Engineer: The target is the nascent polypeptide-associated complex protein from Sulfolobus acidocaldarius.

Target sequence: MPKFNPKQMKDLERMLGLKTEQLNAVKVTIELQDKILVIDNPVVVKMLAQGQEVFSVMGSAREESKQQQKVEIKEEDVKFIMEQTGKSEKEAREALEKSNGDIAKAILALTEGENK

Starting minibinder sequence: DENKIYFLNMRVRFKGNPLSLGIPLTFESKKAAKKFIKRAVKLVKENPESLEFDIDLYSEDEKIYLNIKRDKDGKVKIKYKAPASFDIEEVFQ

Computed backbone of the complex, before any changes:
Amino acid sequence: MPKFNPKQMKDLERMLGLKTEQLNAVKVTIELQDKILVIDNPVVVKMLAQGQEVFSVMGSAREESKQQQKVEIKEEDVKFIMEQTGKSEKEAREALEKSNGDIAKAILALTEGENK
Amino acid sequence: DENKIYFLNMRVRFKGNPLSLGIPLTFESKKAAKKFIKRAVKLVKENPESLEFDIDLYSEDEKIYLNIKRDKDGKVKIKYKAPASFDIEEVFQ
Repeated sequence: MPKFNPKQMKDLERMLGLKTEQLNAVKVTIELQDKILVIDNPVVVKMLAQGQEVFSVMGSAREESKQQQKVEIKEEDVKFIMEQTGKSEKEAREALEKSNGDIAKAILALTEGENK
Repeated sequence: DENKIYFLNMRVRFKGNPLSLGIPLTFESKKAAKKFIKRAVKLVKENPESLEFDIDLYSEDEKIYLNIKRDKDGKVKIKYKAPASFDIEEVFQ
């Protein structure tokens, strides 16, 4: 794995007024609105420059699609939501999935448009 | 000119290392930006092993490129593209 020589980095720090630290990172993940960029085995240098932290990341990025985290939906919870809201199984399941398994949140989502 | 903000992106390479280090900086005046570039130029002149800088410097109405390194004969080589009004050659002294 290529690295920067510590003596060379110290010369840059002194001359250019920087503080640096090379991080032993395994992976860098950048989550965009519509996808995820992943850089495996990156070279990462943390810098303090002009009072701000800056991270220099070097490596080849690959794209990953975003996936919803699998949430375990209990059938008893779906049934409970159906009983409390009067909604269909499909509506109750979808609300529970969108609420990441949180029953109270799912019920609230199904009833807010009707309980004004 | 002293109220104009300049953005600087410097890439640093060391001889024998395939990596380049990117260093973003900002300056609140042309004078401050030139002073920094002058220090970078001085570092290459004082380092016999070889250190190469690529500098992109820009403001709302100026764009400057500078490359400085030592060639294979150990001589300092400077390449640049800058408006005459910027007087980039001042930083080489």

Analyst: All the structures and binding outcomes here come from computation, and none is measured.

Engineer: What happens when the binder takes L21F, T26L and L43W?

Analyst: The calculation has no real preference, so the starting sequence remains the working design. On the binder's second strand, Phe21 trades the target's Leu12 for Met47, Ser56 and Met58, while Leu26 keeps the backbone hydrogen bond to target Gln50. On the first helix, Trp43 reaches beyond target Met15 to Asp11 and Arg14. Lost contacts with target Pro2 and Lys3 may offset these additions.

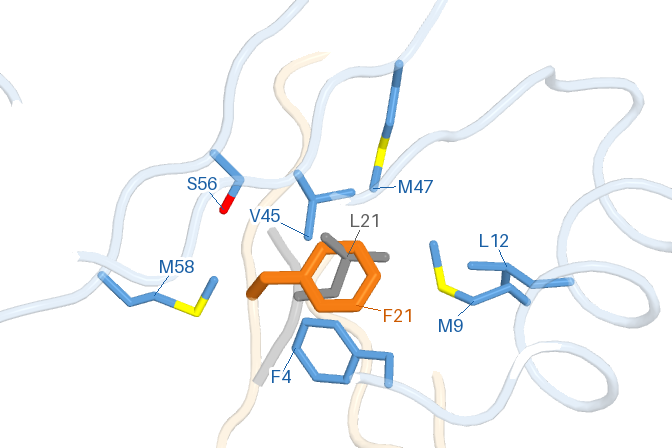
L21F with target Phe4, Met9, Leu12, Val45, Met47, Ser56 and Met58, showing the old side chain in gray, the new in orange and target residues in blue. Each close-up shows one of several predicted models, with close polar atoms joined by dashes; some don't hold up in repeat predictions, and the text doesn't count them.

Engineer: What about G22Q, on that same strand?

Analyst: It comes out level with the working design and is dropped. Like glycine, glutamine only grazes the target's Met47 and Ser56, so the added polar side chain finds no firm partner.

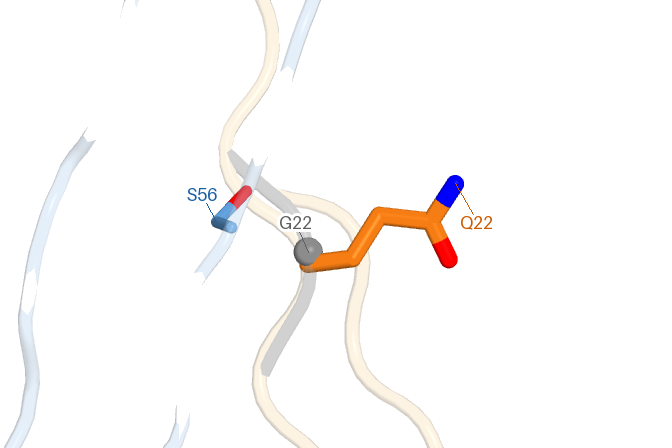
G22Q beside target Ser56.

Engineer: How do L19Y, S20P and T26L fare?

Analyst: This mutant is disfavored by the calculation. In the binder's loop, Tyr19 gains target Met58 but loses leucine's contacts with Lys3 and Val43, and Pro20 stays as peripheral as serine. Position 26 moves its backbone bond from target Gln50 to Gln52. Binder Phe14 also leaves target Phe4 and Gln8, so the altered loop may unsettle its neighbors.

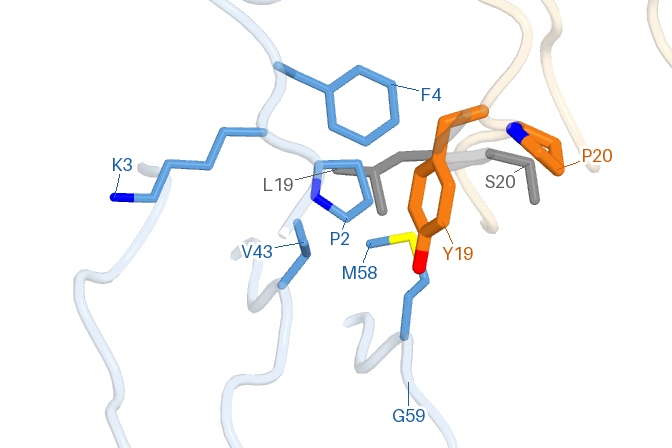
L19Y and S20P with target Pro2, Lys3, Phe4, Val43 and Met58.

Engineer: And F36Y alone, in the first helix?

Analyst: It is slightly favored and becomes the working design. The ring still rests against target Leu16, and now there is a hydrogen bond to that residue's backbone too. Tyrosine's hydroxyl probably supplies a polar anchor without sacrificing hydrophobic contact.

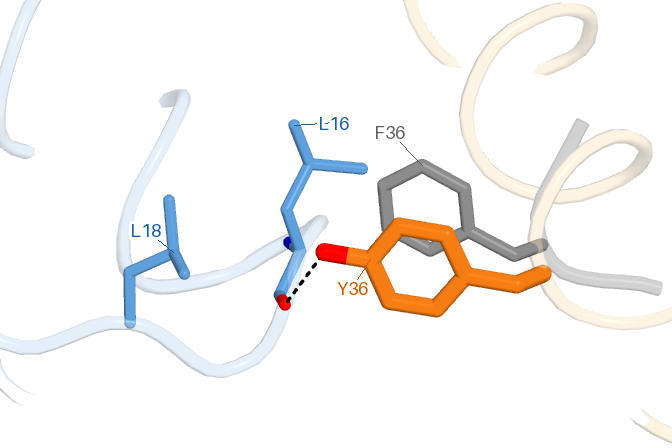
F36Y near target Leu16 and Leu18.

Engineer: What do F14S, R39E and A40L do on top of that?

Analyst: The calculation disfavors them. On the first strand, Phe14 lies against the target's Phe4, Gln8 and Leu12, whereas serine offers only a hydrogen bond to Gln8. In the helix, Glu39 loses arginine's bond to the backbone of target Met15 and its contact with Leu16. Leu40 picks up target Met15, apparently too little to compensate.

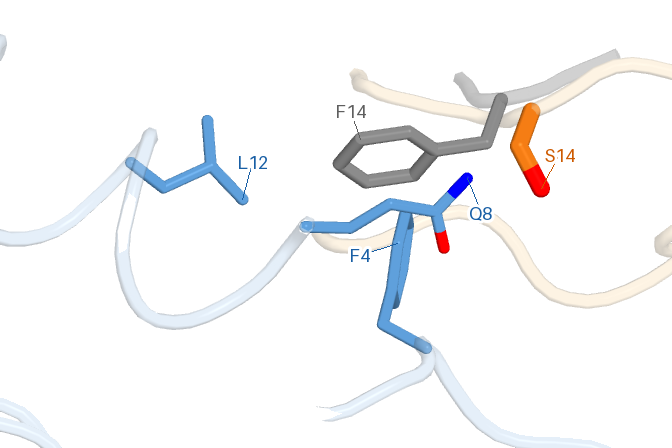
F14S with target Phe4, Gln8 and Leu12.

Engineer: Suppose G22P is paired with the reversal Y36F.

Analyst: The pair is neither favored nor disfavored, so the working design stands. Pro22 sits against target Ser56 and Met58 and gains a backbone bond to Ser56, while Phe36 has no lasting target contact. A gain on the strand may cancel a loss on the helix.

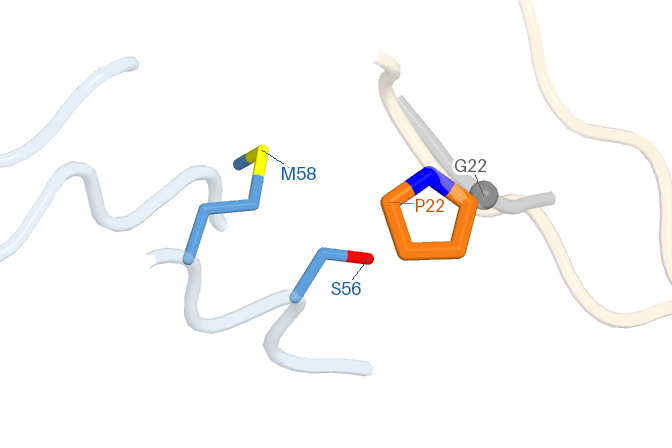
G22P beside target Ser56 and Met58.

Engineer: What comes of S20Y, N47F and F53M?

Analyst: This mutant is favored by the calculation, and all three edits carry forward. Loop residue Asn47 hardly reaches target Asp11, but phenylalanine lies against Gln8, Asp11, Leu12 and Met15, a partly hydrophobic helical face that plausibly suits a ring. Tyr20 stays marginal, and Met53 on the third strand gives up target Leu16. Binder Gly22 gains a backbone bond to target Ser56. Phe47 shows the clearest new packing, but its share isn't isolated.

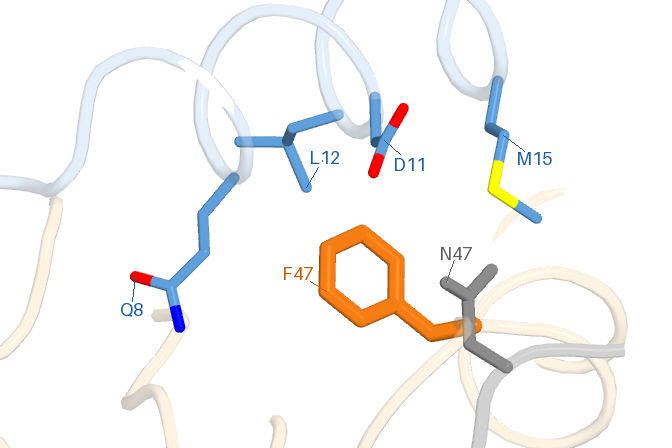
N47F with target Gln8, Asp11, Leu12 and Met15.

Engineer: How about F14L, Y36N and E49H?

Analyst: They are strongly disfavored. Leu14 gains target Leu12 but lacks the ring's contacts with Phe4 and Met9. Asn36, probably too short, loses both packing and hydrogen bonding to target Leu16. In the loop, His49 bonds to target Lys7 where glutamate bonds to Gln8. Any of these changes could contribute.

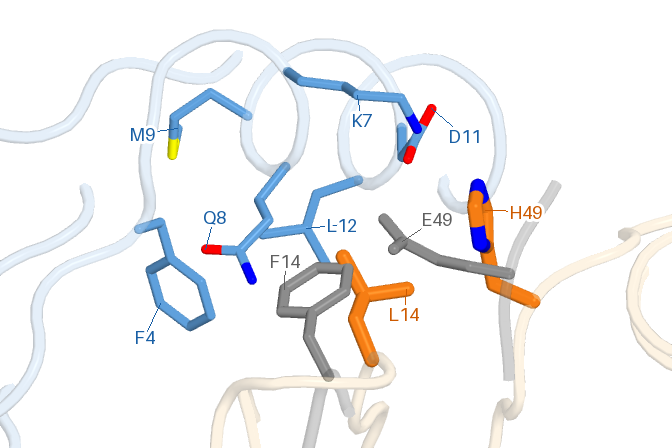
F14L and E49H with target Phe4, Lys7, Gln8, Met9, Asp11 and Leu12.

Engineer: What if T26A accompanies two reversals, Y36F and F47N?

Analyst: The calculation disfavors that combination. Asn47 replaces broad packing along the target helix with a hydrogen bond to Asp11. Phe36 still touches target Leu16 but lacks the hydroxyl's bond, and Ala26 shifts its backbone bond from target Gln50 to Gln52. This is consistent with useful roles for the binder's Tyr36 and Phe47, without separating them.

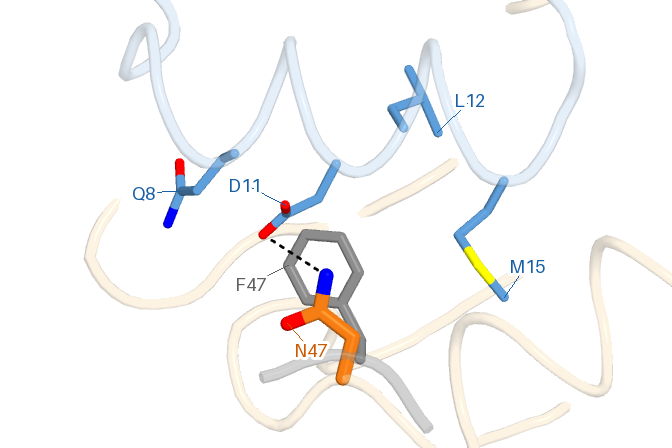
F47N with target Gln8, Asp11, Leu12 and Met15.

Engineer: And F27N, R39V and P48N?

Analyst: That mutant is heavily disfavored. Val39 keeps contact with target Leu16, but its side chain cannot donate arginine's hydrogen bond to the Met15 backbone. Binder positions 27 and 48 lose only faint contacts, though Leu25 and Thr26 both let go of target Gln50. Replacing a strand phenylalanine and a loop proline might also disturb the binder's own fold.

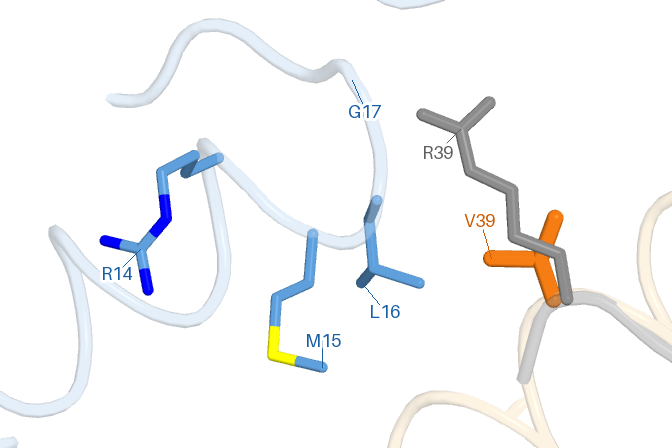
R39V near target Arg14, Met15, Leu16 and Gly17.

Engineer: What is the result for V12Y with F27T?

Analyst: It is disfavored by a wide margin. The binder cannot be placed reliably on the target, so contacts offer no explanation. In the working design, strand residues Val12 and Phe27 only brush target Leu12 and Gln50, respectively. Both mutants that replace Phe27 fare badly, hinting at a structural role, but each has other edits.

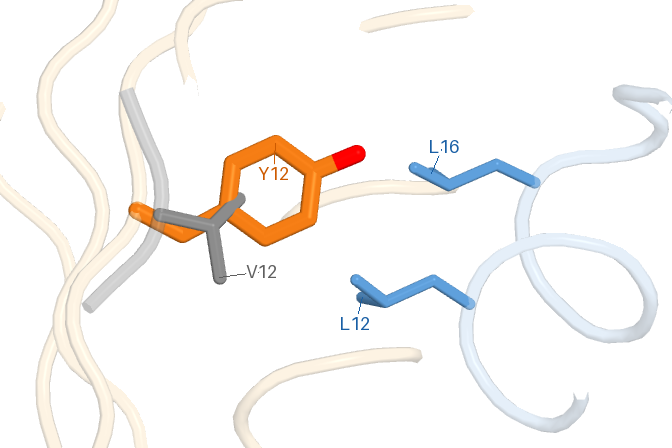
V12Y with target Leu12 and Leu16.

Engineer: How do T26K and L43G compare?

Analyst: The calculation favors them, and both join the working design. Lys26 makes its backbone bond to target Gln52 instead of Gln50, a switch also seen in disfavored mutants. Gly43 gives up leucine's packing against target Leu12, Met15 and Leu16. Meanwhile, binder Phe14 gains target Leu12, Leu19 gains Met58 and Tyr36 gains Gln50. Removing bulk may let these neighbors settle, though neither edit can take sole credit.

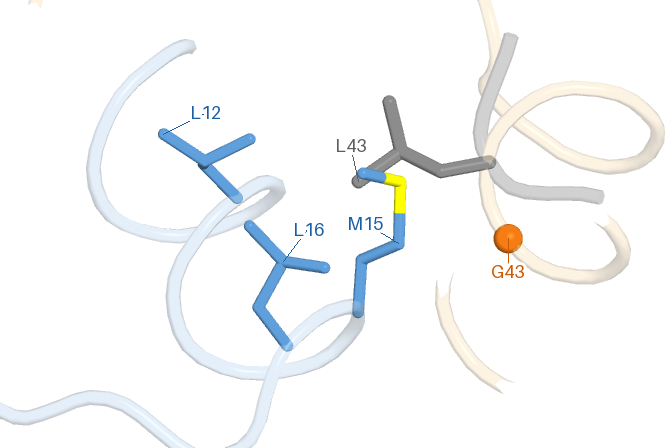
L43G with target Leu12, Met15 and Leu16.

Engineer: What does S29T do?

Analyst: The calculation is essentially indifferent, and serine stays. Neither residue holds a contact with the target from this loop position, and the contacts lost elsewhere make little apparent difference.

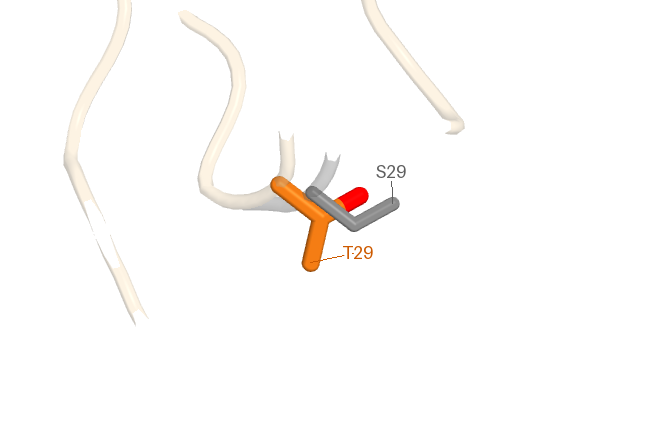
S29T, with no target residue near enough to draw.

Engineer: What about Y36F by itself?

Analyst: Here it is strongly disfavored. Without the hydroxyl, the residue loses its bond to target Leu16 and its contact with Gln50, and the ring merely skims Leu16. Binder Lys26 also loses its backbone bond to target Gln52. Since the same hydroxyl gives only a slight gain in the starting design, its value seems to depend on the surrounding residues.

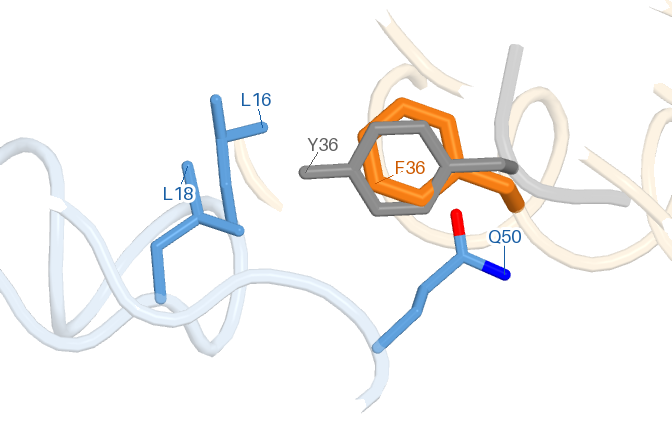
Y36F with target Leu16, Leu18 and Gln50.

Engineer: And G43Y?

Analyst: The calculation disfavors it sharply. Where glycine scarcely meets the target, tyrosine hydrogen-bonds to Asp11 and presses against Asp11 and Met15. However, binder Met10, Val12 and Phe14 lose target Leu16, Leu12 and Met9, respectively. The ring may displace the target helix from the first strand. The earlier mutant containing Trp43 is neutral, so bulk here isn't always costly.

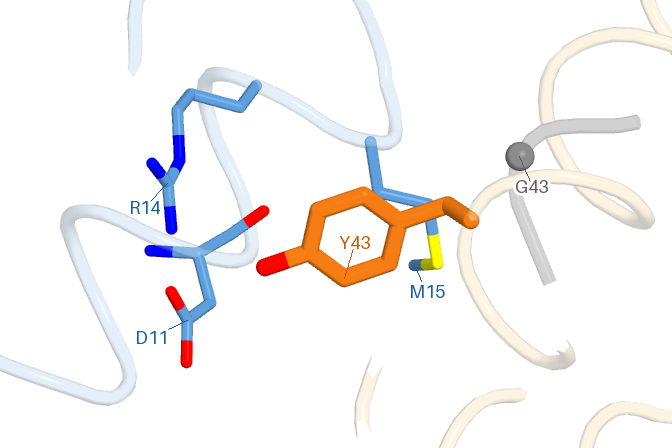
G43Y with target Asp11, Arg14 and Met15.

Engineer: What happens with F14H, K26Q and E49L?

Analyst: This mutant is strongly disfavored by the calculation. The more polar His14 touches target Pro2 and Phe4 but leaves Gln8, Met9 and Leu12. Gln26 loses the backbone bond to target Gln52, and Leu49 exchanges a hydrogen bond to target Gln8 for contact with Phe4. The whole binder shifts, perhaps because several anchors change together.

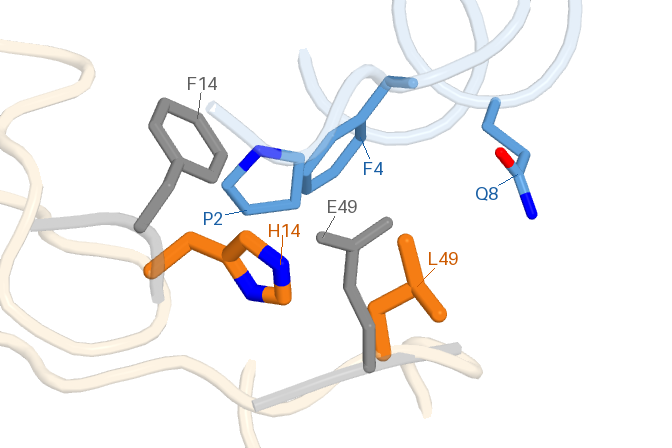
F14H and E49L with target Pro2, Phe4 and Gln8, the old binder overlaid on the new pose.

Engineer: Which design is best overall?

Analyst: The working design carrying S20Y, T26K, F36Y, L43G, N47F and F53M. The calculation strongly favors it over the start, with moderate confidence in its predicted interface.

Final sequence: DENKIYFLNMRVRFKGNPLYLGIPLKFESKKAAKKYIKRAVKGVKEFPESLEMDIDLYSEDEKIYLNIKRDKDGKVKIKYKAPASFDIEEVFQ

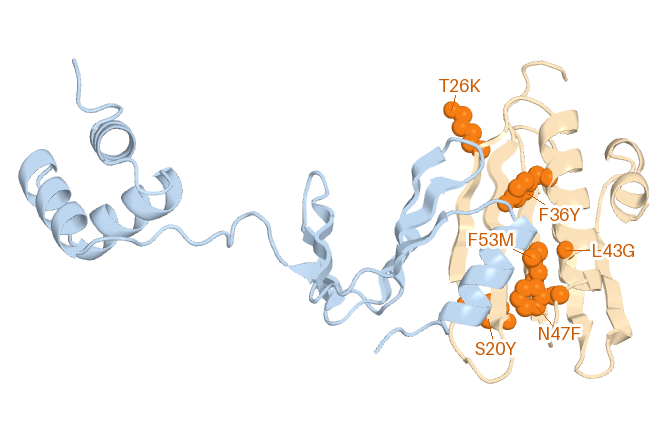
The final complex, with the target in pale blue, the binder in pale orange and side chains that differ from the start as orange spheres.

Engineer: So what does this target want from a binder?

Analyst: The predictions favor hydrophobic cover for the target's helical face, edged with hydrogen bonds. Binder Phe14 covers target Phe4, Gln8, Met9 and Leu12, while Phe47 meets target Asp11 and Met15. Tyrosine at binder position 36 has the most direct support, offering both a ring and a hydroxyl to target Leu16. Arg39 provides a long donor for the target backbone at Arg14 and Met15, and Glu49 a polar partner for target Gln8.

Along the target's strands, the favored design sets the nonpolar Leu19, Leu21, Ile23 and Pro24 against target Val43, Val45, Met47 and Val54. Binder positions 22 and 26 bond through their backbones to target Ser56 and Gln52, with no clear side-chain requirement.

In this setting, the predictions favor glycine over tyrosine at binder position 43, and keeping the hydroxyl at 36. Less directly, the combined edits argue against smaller or more polar residues at 14 and against replacing Phe27 or Arg39. Above all, they caution against adding contacts at the expense of existing anchors.